The target was a bacterial methylmalonyl-CoA epimerase.

Target sequence: MLGQLNHVAIAVPNVREAGEMYRTKFGAKVSDAVPQPDHGVTTVFVDLGNTKLELLEPLGENSPIAGFLAKNPRGGIHHVCIEVDDIDAACEQVTSEGITITGTGKPRVGAHGKPVVFLHPKDLYGTLVELEQA

Starting nanobody, numbered sequentially along the chain: DVQLVESGGGLVQAGGSLRLSCAASGFTFSDSQMYWGRQAPGKGREWVSDIISKGDATYYASSVKGRFTISRDNAKNTLYLQMNNLKPEDTALYYCVKASSIYAEENKDVWGQGTQVTVSS

This is the structural model for those sequences.
């Protein structure tokens, strides 16, 4: 069921500064900052060719990543995203294996315009895993 | 206070159409991902269709894909569900839902009161 690594998400205090650091110090391809008010973050992508880094900055007073950054003020890896061929089938399979899907337990359109789910870290050795429809 | 008021439900024969509306207030509608859920008699809540704040990306449950169309009007703070070729299994209480962030650790979705859709055979 698991396909390619779509991205590694890194929570940072400032996505424009972090993106510029990757652009200038590593010569990376770096996207513009994109506000995602639906999700309370601003995103910048660092394209690595075989996958990408998703830099996340809090947007708005109730950003869901504000607590993560309070505990990790310099930033840190927030989640990994792995592609699946069929998100509905993947949800059925992970649930049958006893893995908890967060939120509603059903797919929803994520920040990239594709259906996604998040798997609770309690079932994945403390790692927040996102599954994204390829 | 977040308020979500659904309307447009009713009794319709199989093969018919209905358009549901949801009037939203108490939050910035144009910044919010929204979805429709439903609950058939004796069953749990089912996610139906979802739309991002800009309206240009949507996703549908396989059971309704090709028959239902979600849309939004950010100037009117209104969410819509066009339901075509209705089937008896579409009979349910339909809810407008303000989605929490995909990054939220806990479900903070806010559900409306619902509008009844009944499809007779």
């Amino acid at each position: 069921m698991l396909g390619q690594l779509n991205h590694v998400a890194i929570a940072v205090p400032n996505v424009r500064e972090a993106g510029e650091m990757y652009r200038t110090k590593f010569g990376a391809k770096v996207s513009d900052a994109v506000p995602q008010p639906d999700h309370g973050v601003t995103t910048v992508f660092v394209d690595l060719g075989n996958t990408k880094l998703e830099l996340l900055e809090p947007l708005g007073e109730n950003s869901p990543i504000a607590g993560f950054l309070a505990k990790n003020p310099r930033g840190g890896i927030h989640h990994v995203c792995i592609e699946v061929d069929d998100i509905d089938a993947a949800c059925e399979q992970v649930t049958s294996e006893g893995i908890t899907i967060t939120g509603t337990g059903k797919p929803r359109v994520g920040a990239h315009g594709k259906p996604v789910v998040f798997l609770h870290p309690k079932d994945l050795y403390g790692t927040l895993v996102e599954l994204e429809q390829a | 206070d977040v308020q979500l008021v659904e309307s447009g439900g009713g009794l319709v024969q199989a093969g018919g159409s209905l358009r549901l509306s949801c009037a939203a207030s108490g939050f910035t509608f144009s910044d919010s991902q929204m979805y429709w859920g439903r609950q058939a008699p004796g069953k749990g809540r089912e996610w139906v269709s979802d739309i991002i704040s800009k309206g240009d990306a949507t996703y549908y449950a396989s059971s309704v894909k090709g028959r239902f169309t979600i849309s939004r009007d950010n100037a009117k703070n209104t969410l819509y569900l066009q339901m075509n070729n209705l089937k008896p299994e579409d009979t349910a209480l339909y809810y407008c839902v303000k989605a929490s962030s995909i990054y939220a650790e806990e479900n903070k979705d806010v559900w409306g009161q619902g509008t009844q859709v009944t499809v007779s055979s």

All structures and outcomes below came from computational predictions of the interface, not from measurement.

## Mutant 1: S101D+Y103W

For S101D+Y103W, predicted binding got worse. In the binder's CDR3, S101 had hydrogen-bonded to the backbone of target H39, while Y103 lay among target H39, V41, L56, P64, H78, H79 and F118 and hydrogen-bonded to E54. The mutant could not be placed reliably. Either the new charge or the larger ring may have been responsible.

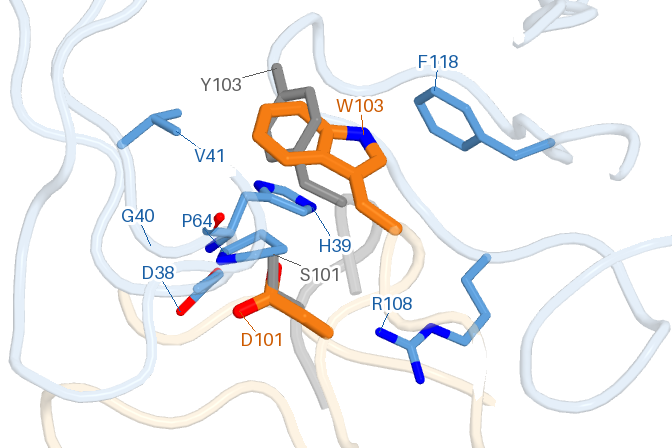
S101D+Y103W, with old side chains in gray, new ones in orange and target residues, including H39, V41, P64 and F118, in blue. These views use one predicted model apiece and draw its polar contacts as dashes; the text counts only contacts that most of the models share.

## Mutant 2: I102T

With I102T, the binder was predicted to hold the target less firmly. I102, in CDR3, had rested against target H39, R108, G110 and F118. Threonine gave no dependable binding mode, suggesting that this site needed the larger, nonpolar side chain.

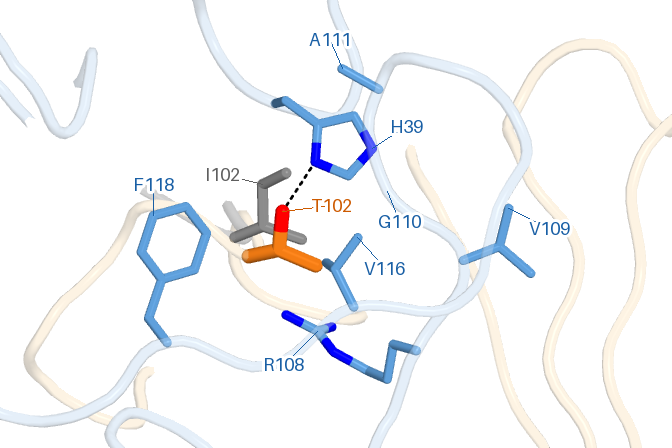
I102T beside target H39, R108, G110 and F118.

## Mutant 3: D50W

D50W was assessed and, as modelled, underperformed the working design. D50, in CDR2, had lain against target R108 and V109 and hydrogen-bonded to the V109 backbone. The mutant's placement was uncertain. A small acid probably suited the neighbouring arginine better than a bulky indole did.

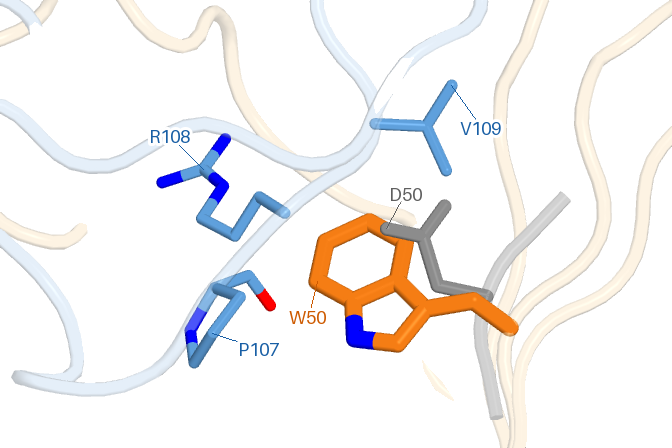
D50W beside target P107, R108 and V109.

## Mutant 4: D31W

Predicted binding after D31W was weaker. D31, in CDR1, had contacted target P37 and shared a backbone hydrogen bond with target D38. Tryptophan could in principle keep that bond, but no convincing complex emerged, so its bulk or the lost charge may have unsettled the loop.

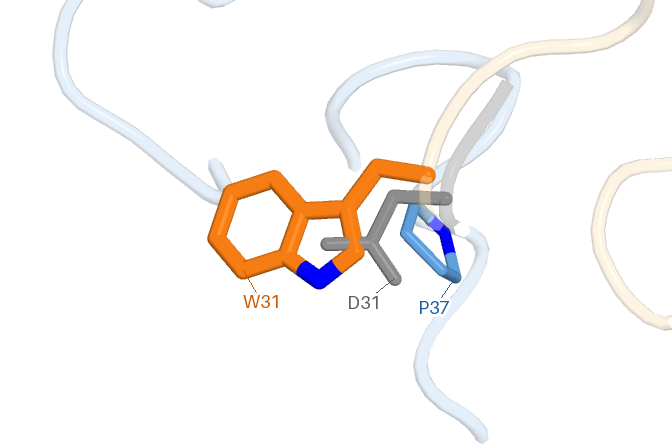
D31W beside target P37.

## Mutant 5: S100T

With S100T in place, the binder was predicted to outperform the working design. This CDR3 residue kept its backbone hydrogen bond to target R108. Elsewhere, the backbone of binder Q33 gained a hydrogen bond to target D38, and binder A57 met target G113. Threonine's branched side chain may have helped indirectly by steadying the loop. S100T was carried forward.

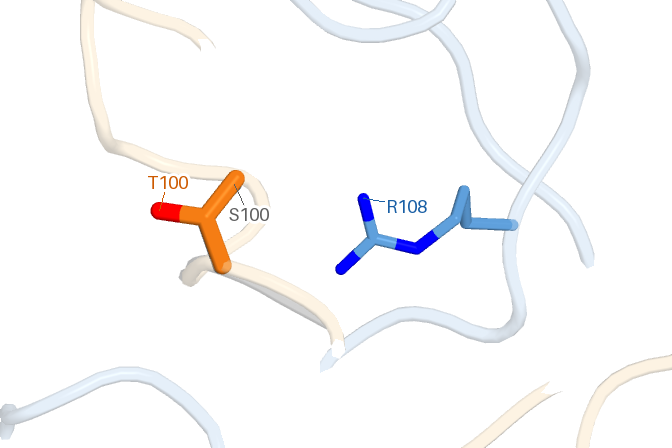
S100T beside target R108.

## Mutant 6: A57L

The binder bearing A57L underperformed the working design in the predictions. A57, in CDR2, had sat against target G113, and leucine left the binding mode unresolved. Glycine permits a close approach, which may have left room for little more than a methyl group.

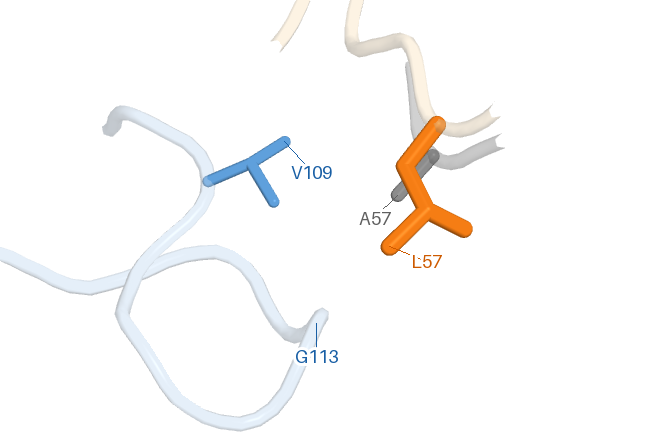
A57L beside target V109 and G113.

## Mutant 7: Q33I+I52F

For Q33I+I52F, computed binding got far worse. Q33, in CDR1, had contacted target D38 and hydrogen-bonded to target R108 and the V109 backbone, while I52, in CDR2, leaned on V109. No reliable complex was obtained. Isoleucine cannot form side-chain hydrogen bonds, and phenylalanine may have crowded V109, but the effects could not be separated.

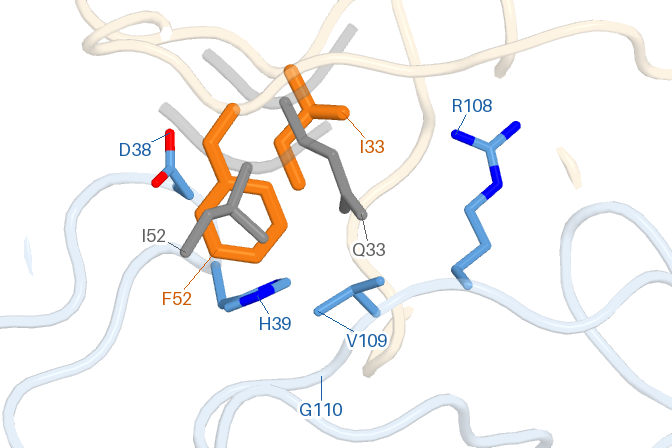
Q33I+I52F beside target D38, R108 and V109.

## Mutant 8: Q33Y

With Q33Y, the binder was expected to hold the target far less firmly. Glutamine's polar links to target D38, R108 and V109 gave way to an ill-defined complex. Tyrosine can also hydrogen-bond, but its rigid ring was probably too large for the space between these residues.

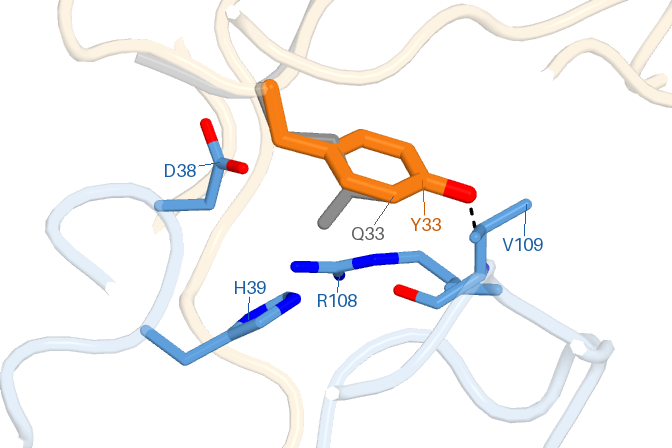
Q33Y beside target D38, H39, R108 and V109.

## Mutant 9: D31Y

On assessment, D31Y fell far below the working design in predicted binding. Binder D31 had engaged target P37 and D38, whereas the mutant had no trustworthy placement. Aromatic rings often stack on proline, yet neither tyrosine nor tryptophan appeared to profit from P37.

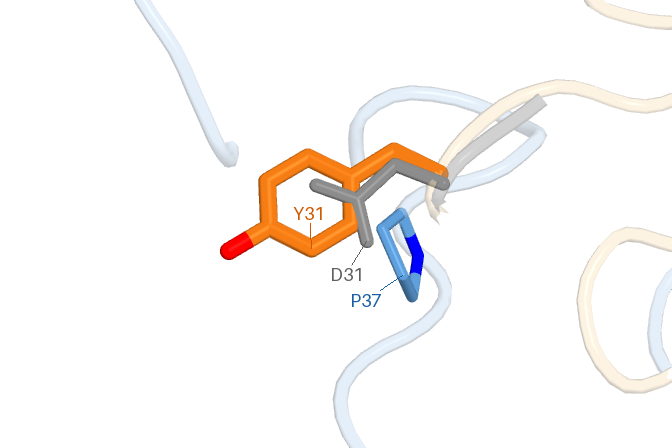
D31Y beside target P37.

## Mutant 10: S32H

Modelled binding after S32H was weaker. Both serine and histidine at this CDR1 position only grazed target D38, so the contacts did not explain the loss.

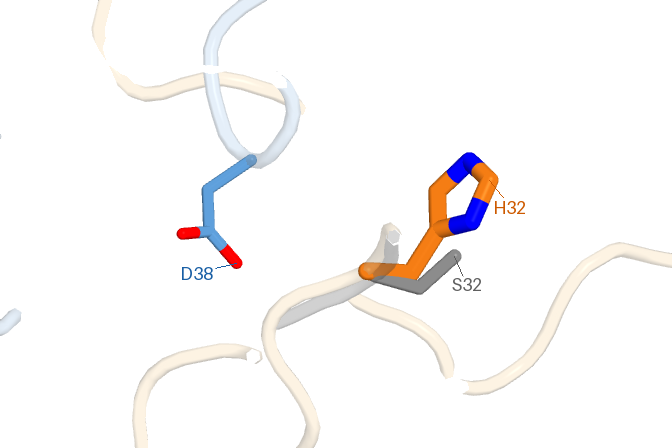
S32H beside target D38.

## Mutant 11: T100L

With T100L in place, predicted binding fell far short of the working design. Binder T100 had reached target R108 through a backbone hydrogen bond, and the leucine mutant could not be positioned with confidence. Since serine and threonine were both accommodated, the position seemed to require a small, polar side chain.

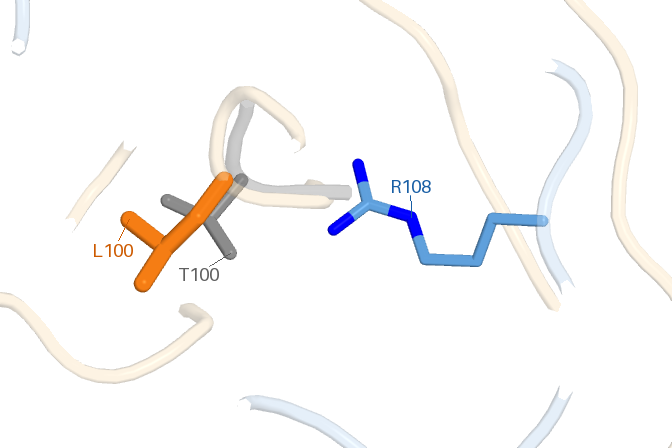
T100L beside target R108.

## Mutant 12: D31W

The binder bearing D31W, now alongside S100T, was predicted to underperform the working design by a wide margin. The contacts of binder D31 with target P37 and D38 again gave way to an uncertain complex. Threonine at binder position 100 evidently did not make tryptophan tolerable here.

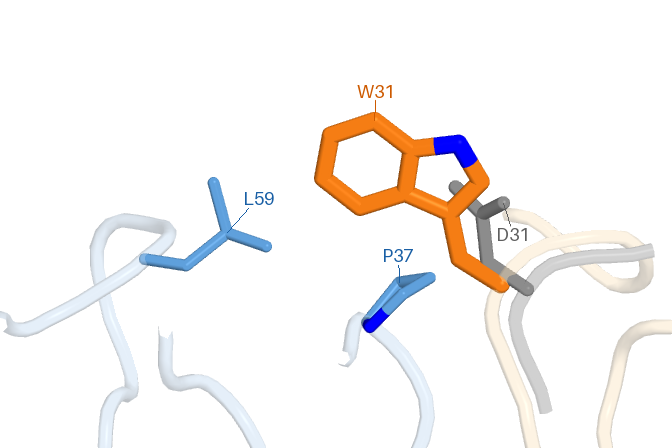
D31W beside target P37 and L59.

## Mutant 13: D31Y+I52L

For D31Y+I52L, predicted binding got far worse. Binder D31 had met target P37 and D38, and binder I52 had met target V109, but the mutant lacked a credible binding mode. D31Y alone had already caused a large loss, so little could be inferred about leucine.

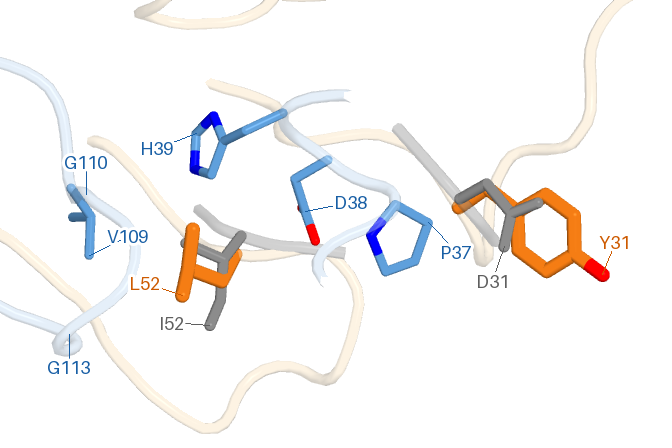
D31Y+I52L beside target P37, D38 and V109.

## Mutant 14: I52A+K108L

With I52A+K108L, the modelled binder held the target about as firmly. Alanine gave up most of the contact with target V109, and binder position 108, in CDR3, made no lasting contact as lysine or leucine.

Elsewhere, binder D50 gained a salt bridge to target R108, binder S53 settled against target D38, and binder E105 formed a backbone hydrogen bond with target G103. These gains may have offset the losses, which included binder Q33's contacts with target D38 and binder S101's with target P64. Neither edit was kept.

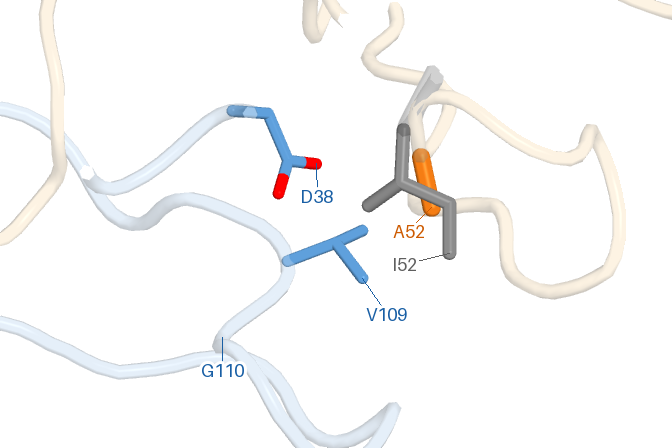
I52A beside target D38, V109 and G110.

## Mutant 15: I52T+Y103M

I52T+Y103M was assessed, and its computed binding lay far below that of the working design. Binder I52 had touched target V109, and binder Y103 had filled the pocket lined by target H39, V41, L56, P64, H79 and F118. The mutant's position was unresolved. Flexible methionine may have been a poor substitute for the flat ring, although I52T could also have contributed.

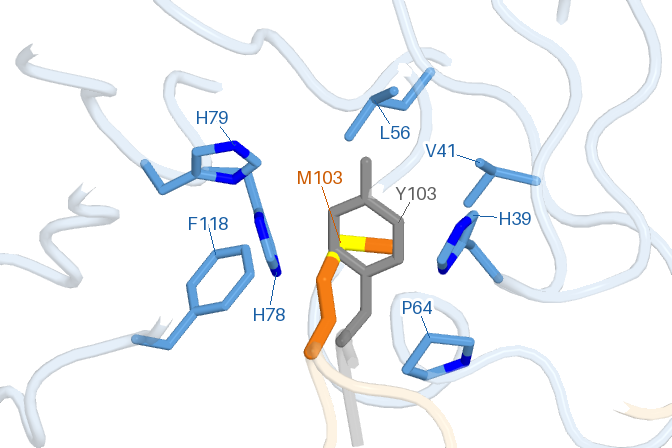
Y103M among target H39, V41, L56, P64, H79 and F118.

## Mutant 16: E105M

Predicted binding after E105M was far stronger. E105, in CDR3, had made no persistent contact. Methionine nestled against target T102, H120, P121 and L128 and shared a backbone hydrogen bond with target G103. This partly nonpolar patch probably accepted an uncharged, flexible chain more readily than a carboxylate, which is costly to remove from water.

Binder Q33 also gained a hydrogen bond to target H39, binder D50 a salt bridge to target R108, and binder T100 a contact with target G103. E105M joined S100T in the working design.

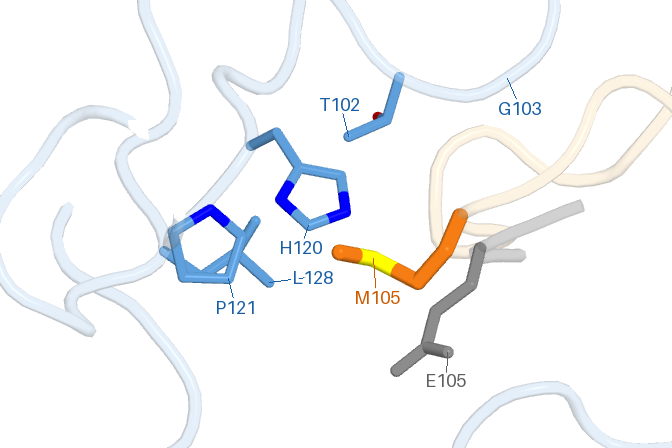
E105M beside target T102, G103, H120, P121 and L128.

## Mutant 17: Q33S+A104E

With Q33S+A104E in place, the binder was predicted to outperform the working design. Binder Q33 had hydrogen-bonded to target H39, R108 and the V109 backbone. The shorter serine instead bonded to target D38 through both backbone and side chain. In CDR3, E104 kept alanine's backbone hydrogen bond with target G103.

Binder Y103 gained contact with target I65, while binder S101 lost contact with target P64. Although the contacts changed more at position 33, neither edit was tested alone, so neither could be credited. Both were kept.

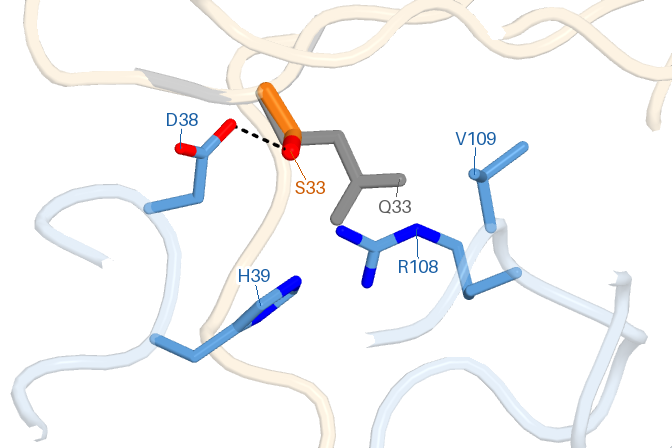
Q33S beside target D38, H39, R108 and V109.

## Final design and target preferences

The best design carried Q33S+S100T+A104E+E105M. It had a confidently modelled interface and was predicted to bind far better than the starting nanobody.

Final sequence: DVQLVESGGGLVQAGGSLRLSCAASGFTFSDSSMYWGRQAPGKGREWVSDIISKGDATYYASSVKGRFTISRDNAKNTLYLQMNNLKPEDTALYYCVKATSIYEMENKDVWGQGTQVTVSS

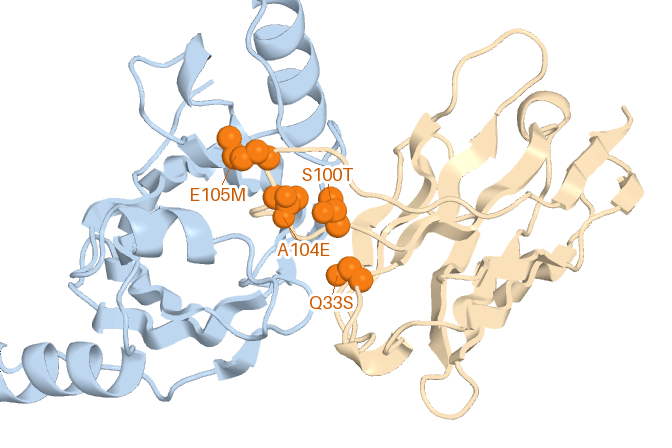
The whole final complex, with the target in pale blue, the binder in pale orange and the side chains of Q33S+S100T+A104E+E105M as orange spheres.

The predictions favored a binder whose CDR3 carried much of the interface through hydrophobic side chains: isoleucine at 102 against target H39 and F118, tyrosine at 103 in the pocket around target V41 and L56, and methionine at 105 against target H120, P121 and L128. Methionine gave the largest gain, whereas tyrosine was replaced only in paired edits. At binder position 100, threonine was preferred to serine and strongly preferred to leucine.

Around this core, the predictions favored compact, mostly polar residues. Binder D31, S33 and S53 hydrogen-bonded to target D38, binder D50 paired with target R108, and binder A57 fitted against target G113. Binder Y35, W47 and Y59 added aromatic contacts but were never varied. Binder I52 could shrink to alanine with little net change, at least alongside K108L.

The predictions argued against aromatic residues at binder positions 31, 33 and 50, histidine at 32, leucine at 57 or 100, and threonine at 102. Overall, they favored giving an unengaged residue a nonpolar side chain that could reach an unused patch, rather than adding large side chains at existing contacts.